# Designing a minibinder against a glycosyltransferase 2-like protein

How does a small protein hold on to a surface that is both greasy and charged? The target is a glycosyltransferase 2-like domain-containing protein from Enterobacteriaceae, and its mostly helical site sets leucines and aromatic rings beside arginines and lysines. A binder must cover the nonpolar groups without stranding the charges away from water or a partner. Every structure and outcome here is a computational prediction, and none comes from an assay.

Target sequence: MADKPLLSIIIAAHNCEETINATFQSLLDALGSEINESEIIIINDSSVDSTHEKIKSIAQQCAQVAISTVNYKNVGLVRQHGISLSHGEYITMLDSDDIVKSGSFPSIISFLRKNQPDMLLTRLHEIRDLTKIDHQWSGLNPEKISQDEAITRFLIHKDLQAHLIGQFIKRSIYLNNEIPAMTCYEDFYVFPRMLMNAVNIYFQFDSHYYYIKRQGSLSSALDPIKINNLLTCTVKMENDLPDRFHHLILCHWLDIYLKYNNLLQDAEHKNIVKKHVLQSHSLGFFINRHVRLSYKRKALSTLWKN

Starting binder sequence: DLSEYDFLIVFLFLAVKTGTIPEFDRKFMEKFEAFIERDDDDDDDDDDDEDEKILKKLFSSISPDELREFFRYFFLRR

In silico complex, binder last:
Amino acid sequence: MADKPLLSIIIAAHNCEETINATFQSLLDALGSEINESEIIIINDSSVDSTHEKIKSIAQQCAQVAISTVNYKNVGLVRQHGISLSHGEYITMLDSDDIVKSGSFPSIISFLRKNQPDMLLTRLHEIRDLTKIDHQWSGLNPEKISQDEAITRFLIHKDLQAHLIGQFIKRSIYLNNEIPAMTCYEDFYVFPRMLMNAVNIYFQFDSHYYYIKRQGSLSSALDPIKINNLLTCTVKMENDLPDRFHHLILCHWLDIYLKYNNLLQDAEHKNIVKKHVLQSHSLGFFINRHVRLSYKRKALSTLWKN
Amino acid sequence: DLSEYDFLIVFLFLAVKTGTIPEFDRKFMEKFEAFIERDDDDDDDDDDDEDEKILKKLFSSISPDELREFFRYFFLRR
Repeated sequence: MADKPLLSIIIAAHNCEETINATFQSLLDALGSEINESEIIIINDSSVDSTHEKIKSIAQQCAQVAISTVNYKNVGLVRQHGISLSHGEYITMLDSDDIVKSGSFPSIISFLRKNQPDMLLTRLHEIRDLTKIDHQWSGLNPEKISQDEAITRFLIHKDLQAHLIGQFIKRSIYLNNEIPAMTCYEDFYVFPRMLMNAVNIYFQFDSHYYYIKRQGSLSSALDPIKINNLLTCTVKMENDLPDRFHHLILCHWLDIYLKYNNLLQDAEHKNIVKKHVLQSHSLGFFINRHVRLSYKRKALSTLWKN
Repeated sequence: DLSEYDFLIVFLFLAVKTGTIPEFDRKFMEKFEAFIERDDDDDDDDDDDEDEKILKKLFSSISPDELREFFRYFFLRR
């Protein structure tokens, strides 16, 4: 009957016995009849609670669900594995403790089918309080943006971050940009080059995706692995992006310096960070209209203290 | 096209870079140090708005003629 699905939805699951049923139900409510154009891939990674039993029950009740159980303990490997199992023209990622707006996918899927974008990007609704979820969906009204505009927004943190969750990206772009074996920042690692591989980019300001901030999340913890991964991503980004973005990349180096320089133990890491900070001490950086005032202030503070 | 605030932050950069910032009075220096030492509110887009307010207040006691004269000295000393 149907050839391949239009959309593959990849769900990374780890010790999510308390959230997976609500997350999956929100996805069913979001898809409605568009589930017939979708495949759902749940990757169960290293769970020690009743997650396995719950996702097995979900797959028994929904023919579009495929399950794979792995022992990676690594979100990068989980997401890459999900991509390798997928057959959809488009991929979207959904974490097993997040929520999507009811009725949101029909307009998204119609847009993907009609416009065939390389990417449909959006913000996330970041909340801590589940009672704040608003399922009212006003429909899709995406803005077409150039590759340069998308990269600029990403680099200056203007409504566009390196989130893989909630984004709708052609599978061919993921196949050209292997997600690394990282426990954090795996999305930041690939996102700049993925943007360079995209021509037809749309941005939807009003998001369908609720990212639920829970106590003790990895993104809020400080550790040496996080800092090393961030350095690796920032160096890779310099290689992936054209030189005209150099000043905006320096803003990321300023953040690393101001937040983490005291915590760096490796002299080579300290040297590369300092080298880039010194490059922000130029007239060109301060007259660049794309560099936010706060980053000009940050560069100035590093110049004053030297 | 540079905003008013872009012009002011470029002025501060040149003053720091050329070593002329210590020639300003003590009240200016206290506000300047408070500005550059301002801590971020992490993930907050209105950091620029607050920086604009502080930057404008910092220069409220400096006339446009004084600013132009400083830029003139900077170009002559390059």

The binder has 78 residues, so any higher residue number belongs to the target. Its first two helices meet the site's nonpolar side chains, while an acidic loop and third helix face the basic ones. In each round, a script makes several substitutions together in the running best.

## Round 1: I to V at position 21, I to T at 36, R to K at 38

Binder loop residue I21 rests on target W304, and I36 in helix 2 lies against L300, S301 and W304. R38, in the next loop, hydrogen-bonds through backbone to R297 despite their like charges.

Predicted target engagement is reduced relative to the running best. T36 and K38 preserve the old contacts, but the shorter V21 loses W304. Poorer nonpolar cover of that ring may be the cost.

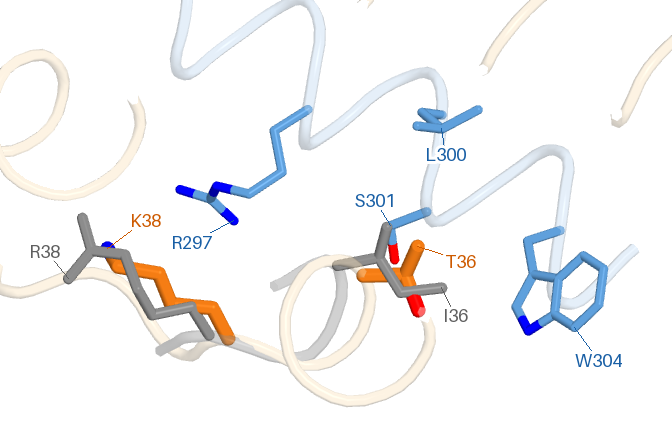
I to T at position 36 and R to K at 38 near target R297, L300, S301 and W304, with old side chains gray, new ones orange and target residues blue. These views use one predicted model apiece and draw its polar contacts as dashes; a bond that most other predictions lack is treated as absent in the text.

## Round 2: F to L at position 13, K to A at 17, D to N at 48

In helix 1, F13 nestles among target H281, S282, L283, F286 and L303, while K17 grazes H281 and L303. D48 in helix 3 forms a salt bridge with R292 and hydrogen bonds with S294.

This variant's predicted binding is judged far worse. No reliable placement on the target emerges. Removing a well-surrounded ring and a paired charge together could explain this, though their shares cannot be separated.

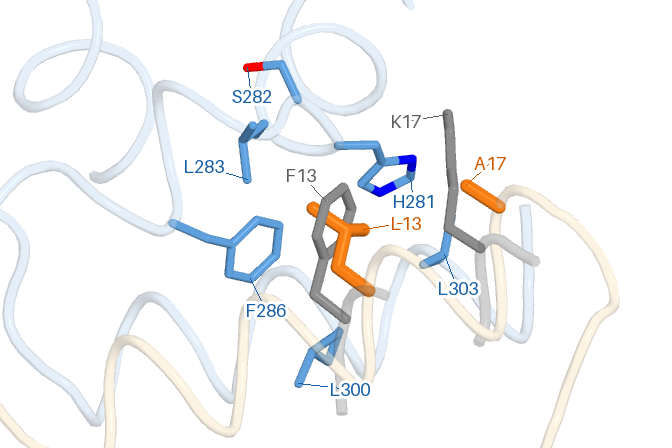
F to L at position 13 and K to A at 17, with target H281, L283, F286 and L303.

## Round 3: E to Q at position 33, D to E at 45, E to Q at 52

E33 in helix 2 skims target W304. In helix 3, D45 pairs with R292 but sits near the like-charged D159, and E52 leans on L293.

Computed affinity turns out essentially unchanged, so the starting design stays. Both glutamines keep the earlier contacts, suggesting that charge matters little there. E45 gives up the salt bridge but also escapes D159, and the effects may cancel.

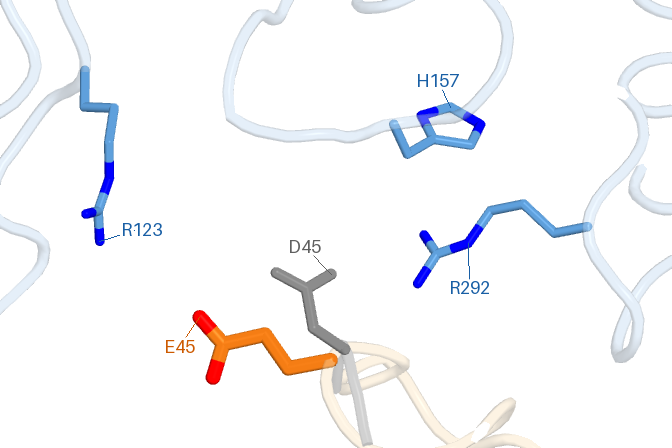
D to E at position 45, with target R123, H157 and R292.

## Round 4: L to K at position 2, F to L at 35, D to N at 42

F35 in helix 2 lies against target R297. Loop residues L2 and D42 only brush I287 and K259, respectively.

Modeling suggests that the binder loses affinity. L35 still reaches R297, but K2 and N42 have no lasting partners, and E52 slips off L293. A flat ring can stack on arginine's charged group as leucine cannot, which may account for part of the loss.

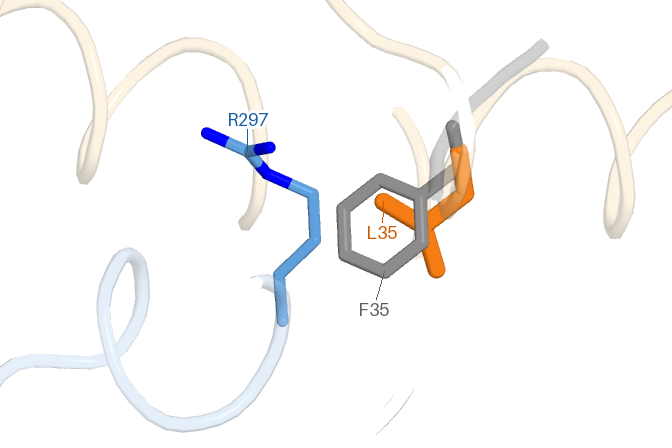
F to L at position 35, beside target R297.

## Round 5: F to Y at position 13, V to L at 16, Y to E at 73

F13 occupies its patch between target H281 and L303, and V16, a helical turn away, contacts L300, L303 and W304. Y73 in helix 4 has no regular target contact.

Predicted binding stays level, and nothing is carried forward. Y13 retains the ring's packing and adds hydrogen bonds to the backbone of H281 and L283. L16 and I36 both lose L300, perhaps offsetting that gain, and E73 stays clear of the target.

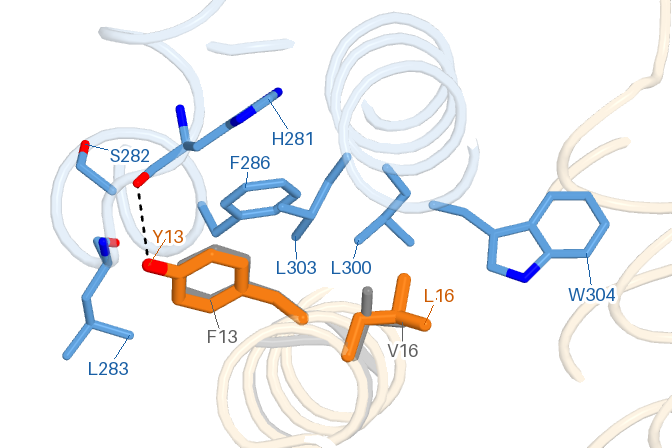
F to Y at position 13 and V to L at 16, with target H281, L283, L300, L303 and W304.

## Round 6: E to L at position 37, D to K at 48, E to N at 52

E37, at the end of helix 2, just reaches target K305. D48 holds R292 and S294, and E52 rests on L293.

The predicted effect is reduced engagement. L37 packs against K305, but N52 hardly meets L293. K48 loses the bonds to S294 and puts a positive charge beside R292, and this switch from attraction to repulsion is the likeliest cause.

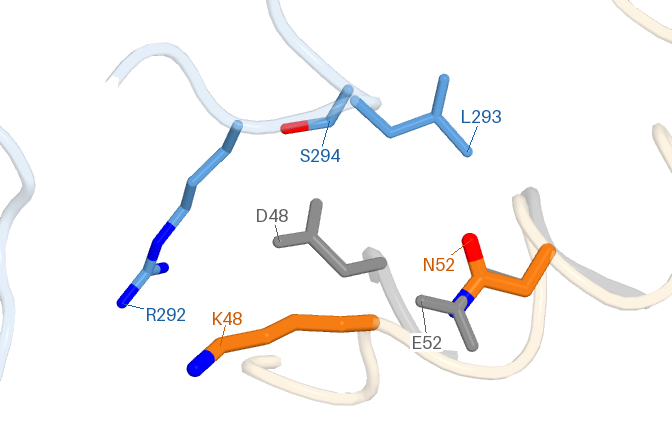
D to K at position 48 and E to N at 52, with target R292, L293 and S294.

## Round 7: F to Y at position 13, D to P at 44, D to A at 47

F13 makes its packing contacts around target F286. In helix 3, D44 has no stable target partner and D47 only grazes S294.

The variant is judged a better binder in the model and becomes the running best, carrying all three substitutions forward. Y13 again bonds to the backbone of H281 and L283, P44 packs against R292, and A47 remains marginal.

Tyrosine brought no net gain in round 5, so its companions probably matter. Proline can favor the start of a helix, and removing two aspartates may ease repulsion within this very acidic stretch.

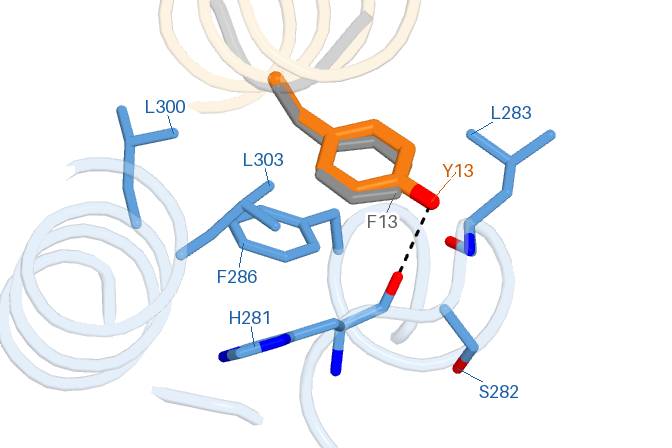
F to Y at position 13, among target H281, S282, L283, F286, L300 and L303.

## Round 8: I to R at position 9, F to I at 32, A to G at 47

I9 in helix 1 touches target L293, K296 and R297. F32 in helix 2 lies on W304, and A47 skims S294.

Predicted affinity turns out much lower, and the model finds no convincing complex. R9 would bring positive charge to a basic patch, I32 removes a ring from W304, and glycine tends to loosen helices. Any of these could contribute.

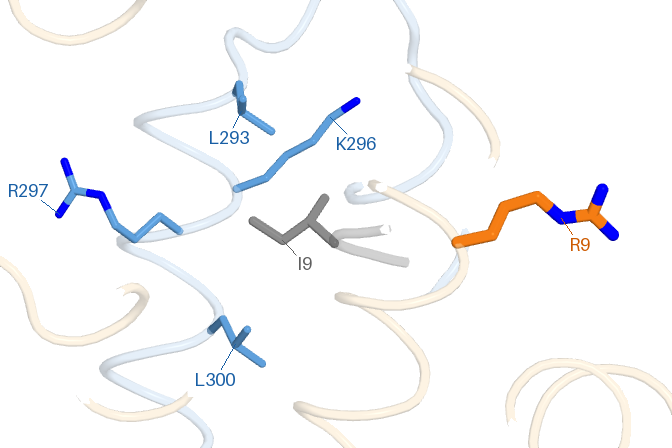
I to R at position 9, laid onto the earlier design's pose, with target L293, K296, R297 and L300.

## Round 9: F to A at position 35, A to L at 47, D to E at 48

F35 covers target R297, A47 sits at the edge of S294, and D48 links R292 and S294.

Modeling suggests a large loss of affinity. The binder has no dependable pose, leaving no new contacts to inspect. Alanine would uncover R297, and glutamate, though still acidic, may be too long to reproduce aspartate's bonds.

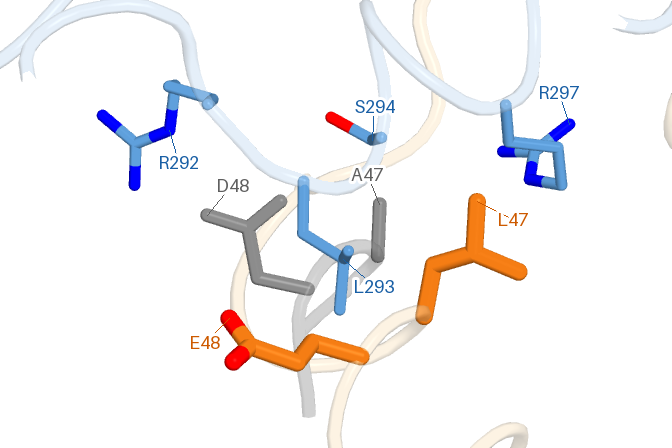
D to E at position 48 and A to L at 47, laid onto the earlier design's pose, with target R292, L293, S294 and R297.

## Round 10: L to Q at position 8, V to T at 10, M to V at 29

In helix 1, L8 makes no sustained target contact and V10 packs against F286. M29 in helix 2 touches W304.

Predicted binding rises, and this variant, with all three substitutions, becomes the running best. T10, close to valine in size, hydrogen-bonds to the backbone of F286, while I9 regains contact with that residue. Neither Q8 nor V29 engages the target, but E33 now lies against W304. The new hydrogen bond is a plausible source of the gain, although it is never tested alone.

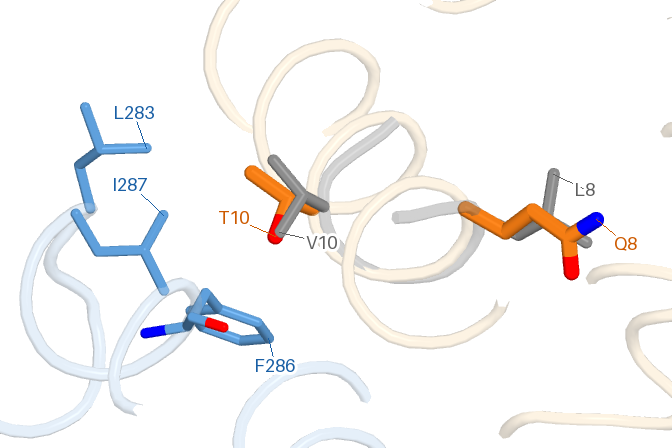
V to T at position 10 and L to Q at 8, with target L283, F286 and I287.

## Round 11: V to I at position 16, F to Y at 32, E to D at 33

V16, F32 and E33 all contact target W304. V16 and F32 also meet L300, and V16 reaches L303.

Computed engagement is sharply reduced. I16 keeps only L303, Y32 and D33 lose their hold, and I21 also leaves W304. These modest chemical changes appear together to dismantle the packing around the tryptophan.

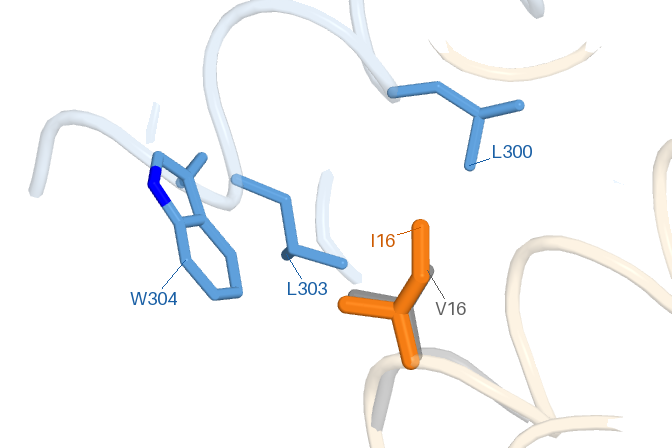
V to I at position 16, with target L300, L303 and W304.

## Round 12: T to W at position 10, F to E at 35, E to A at 52

T10 bonds to the backbone of target F286, F35 lies along R297, and E52 touches L293.

The variant's modeled binding is judged far worse, with no trustworthy docked arrangement. Tryptophan may be too bulky for a place that accommodates valine and threonine. E35 could in principle pair with R297, but it does not rescue this combination.

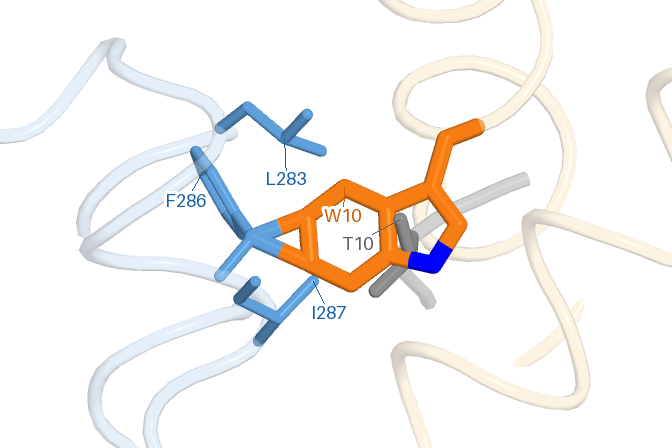
T to W at position 10, with target L283, F286 and I287.

## Round 13: F to Y at position 35, E to N at 37, E to D at 69

F35 rests on target R297, and E37 brushes K305. E69 in helix 4 has no steady partner on the target.

Predicted affinity turns out about the same, and the running best stands. Y35 keeps the contact with R297, consistent with a preference for a ring. N37 hydrogen-bonds to K305 without evident benefit, and D69 remains out of contact.

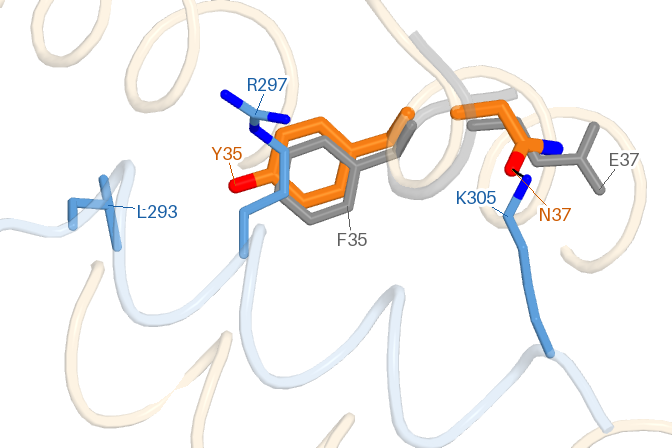
F to Y at position 35 and E to N at 37, with target L293, R297 and K305.

## Round 14: I to A at position 9, I to V at 36, E to N at 37

I9 spans target F286, L293, K296 and R297. I36 packs against L300, S301 and W304, and E37 lightly touches K305.

Modeling suggests that the binder retains its affinity, so the running best is kept. V36 preserves isoleucine's contacts and N37 only grazes K305. A9 keeps just K296, and the contacts do not explain why this loss costs so little.

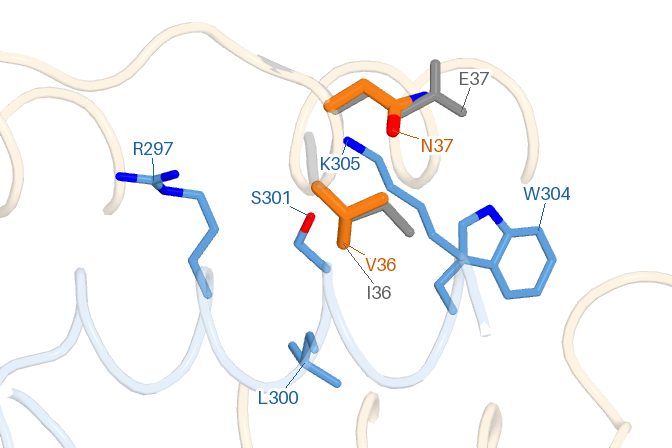
I to V at position 36 and E to N at 37, with target R297, L300, S301, W304 and K305.

## The final design

The best design overall comes from round 10, with a confidently modeled interface and better predicted binding than the start. It carries Q8, T10, Y13, V29, P44 and A47.

Final sequence: DLSEYDFQITFLYLAVKTGTIPEFDRKFVEKFEAFIERDDDDDPDDADDEDEKILKKLFSSISPDELREFFRYFFLRR

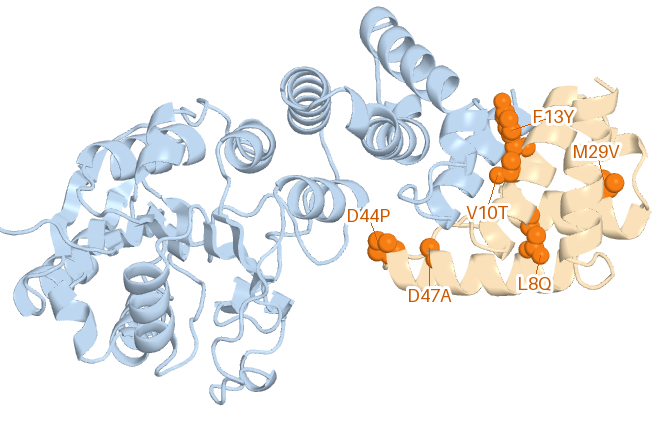
The final complex, with the target pale blue, the binder pale orange and side chains that differ from the start as orange spheres.

## What this target wants from a binder

Because substitutions come in groups, the preferences at single positions are inferences. The predictions favor an aromatic ring at binder position 13 and a small residue at 10, with tyrosine and threonine offering hydroxyls to the target's backbone. They also favor close nonpolar packing around target L300 and W304, supplied by V16, I21, F32 and isoleucine or valine at 36.

On the basic side, they favor phenylalanine or tyrosine at 35 against R297, and aspartate at 48 for R292 and S294. Every variant that replaces D48 or removes the ring at 35 fares worse. Binder D6, D40 and D51 supply further salt bridges, though they are never varied, and P44 and A47 accompany a predicted gain.

The changes to avoid, on these predictions, are positive charge at 9 or 48, bulk at 10, loss of the ring at 13 or 35, and anything that pulls the binder's side chains away from target W304.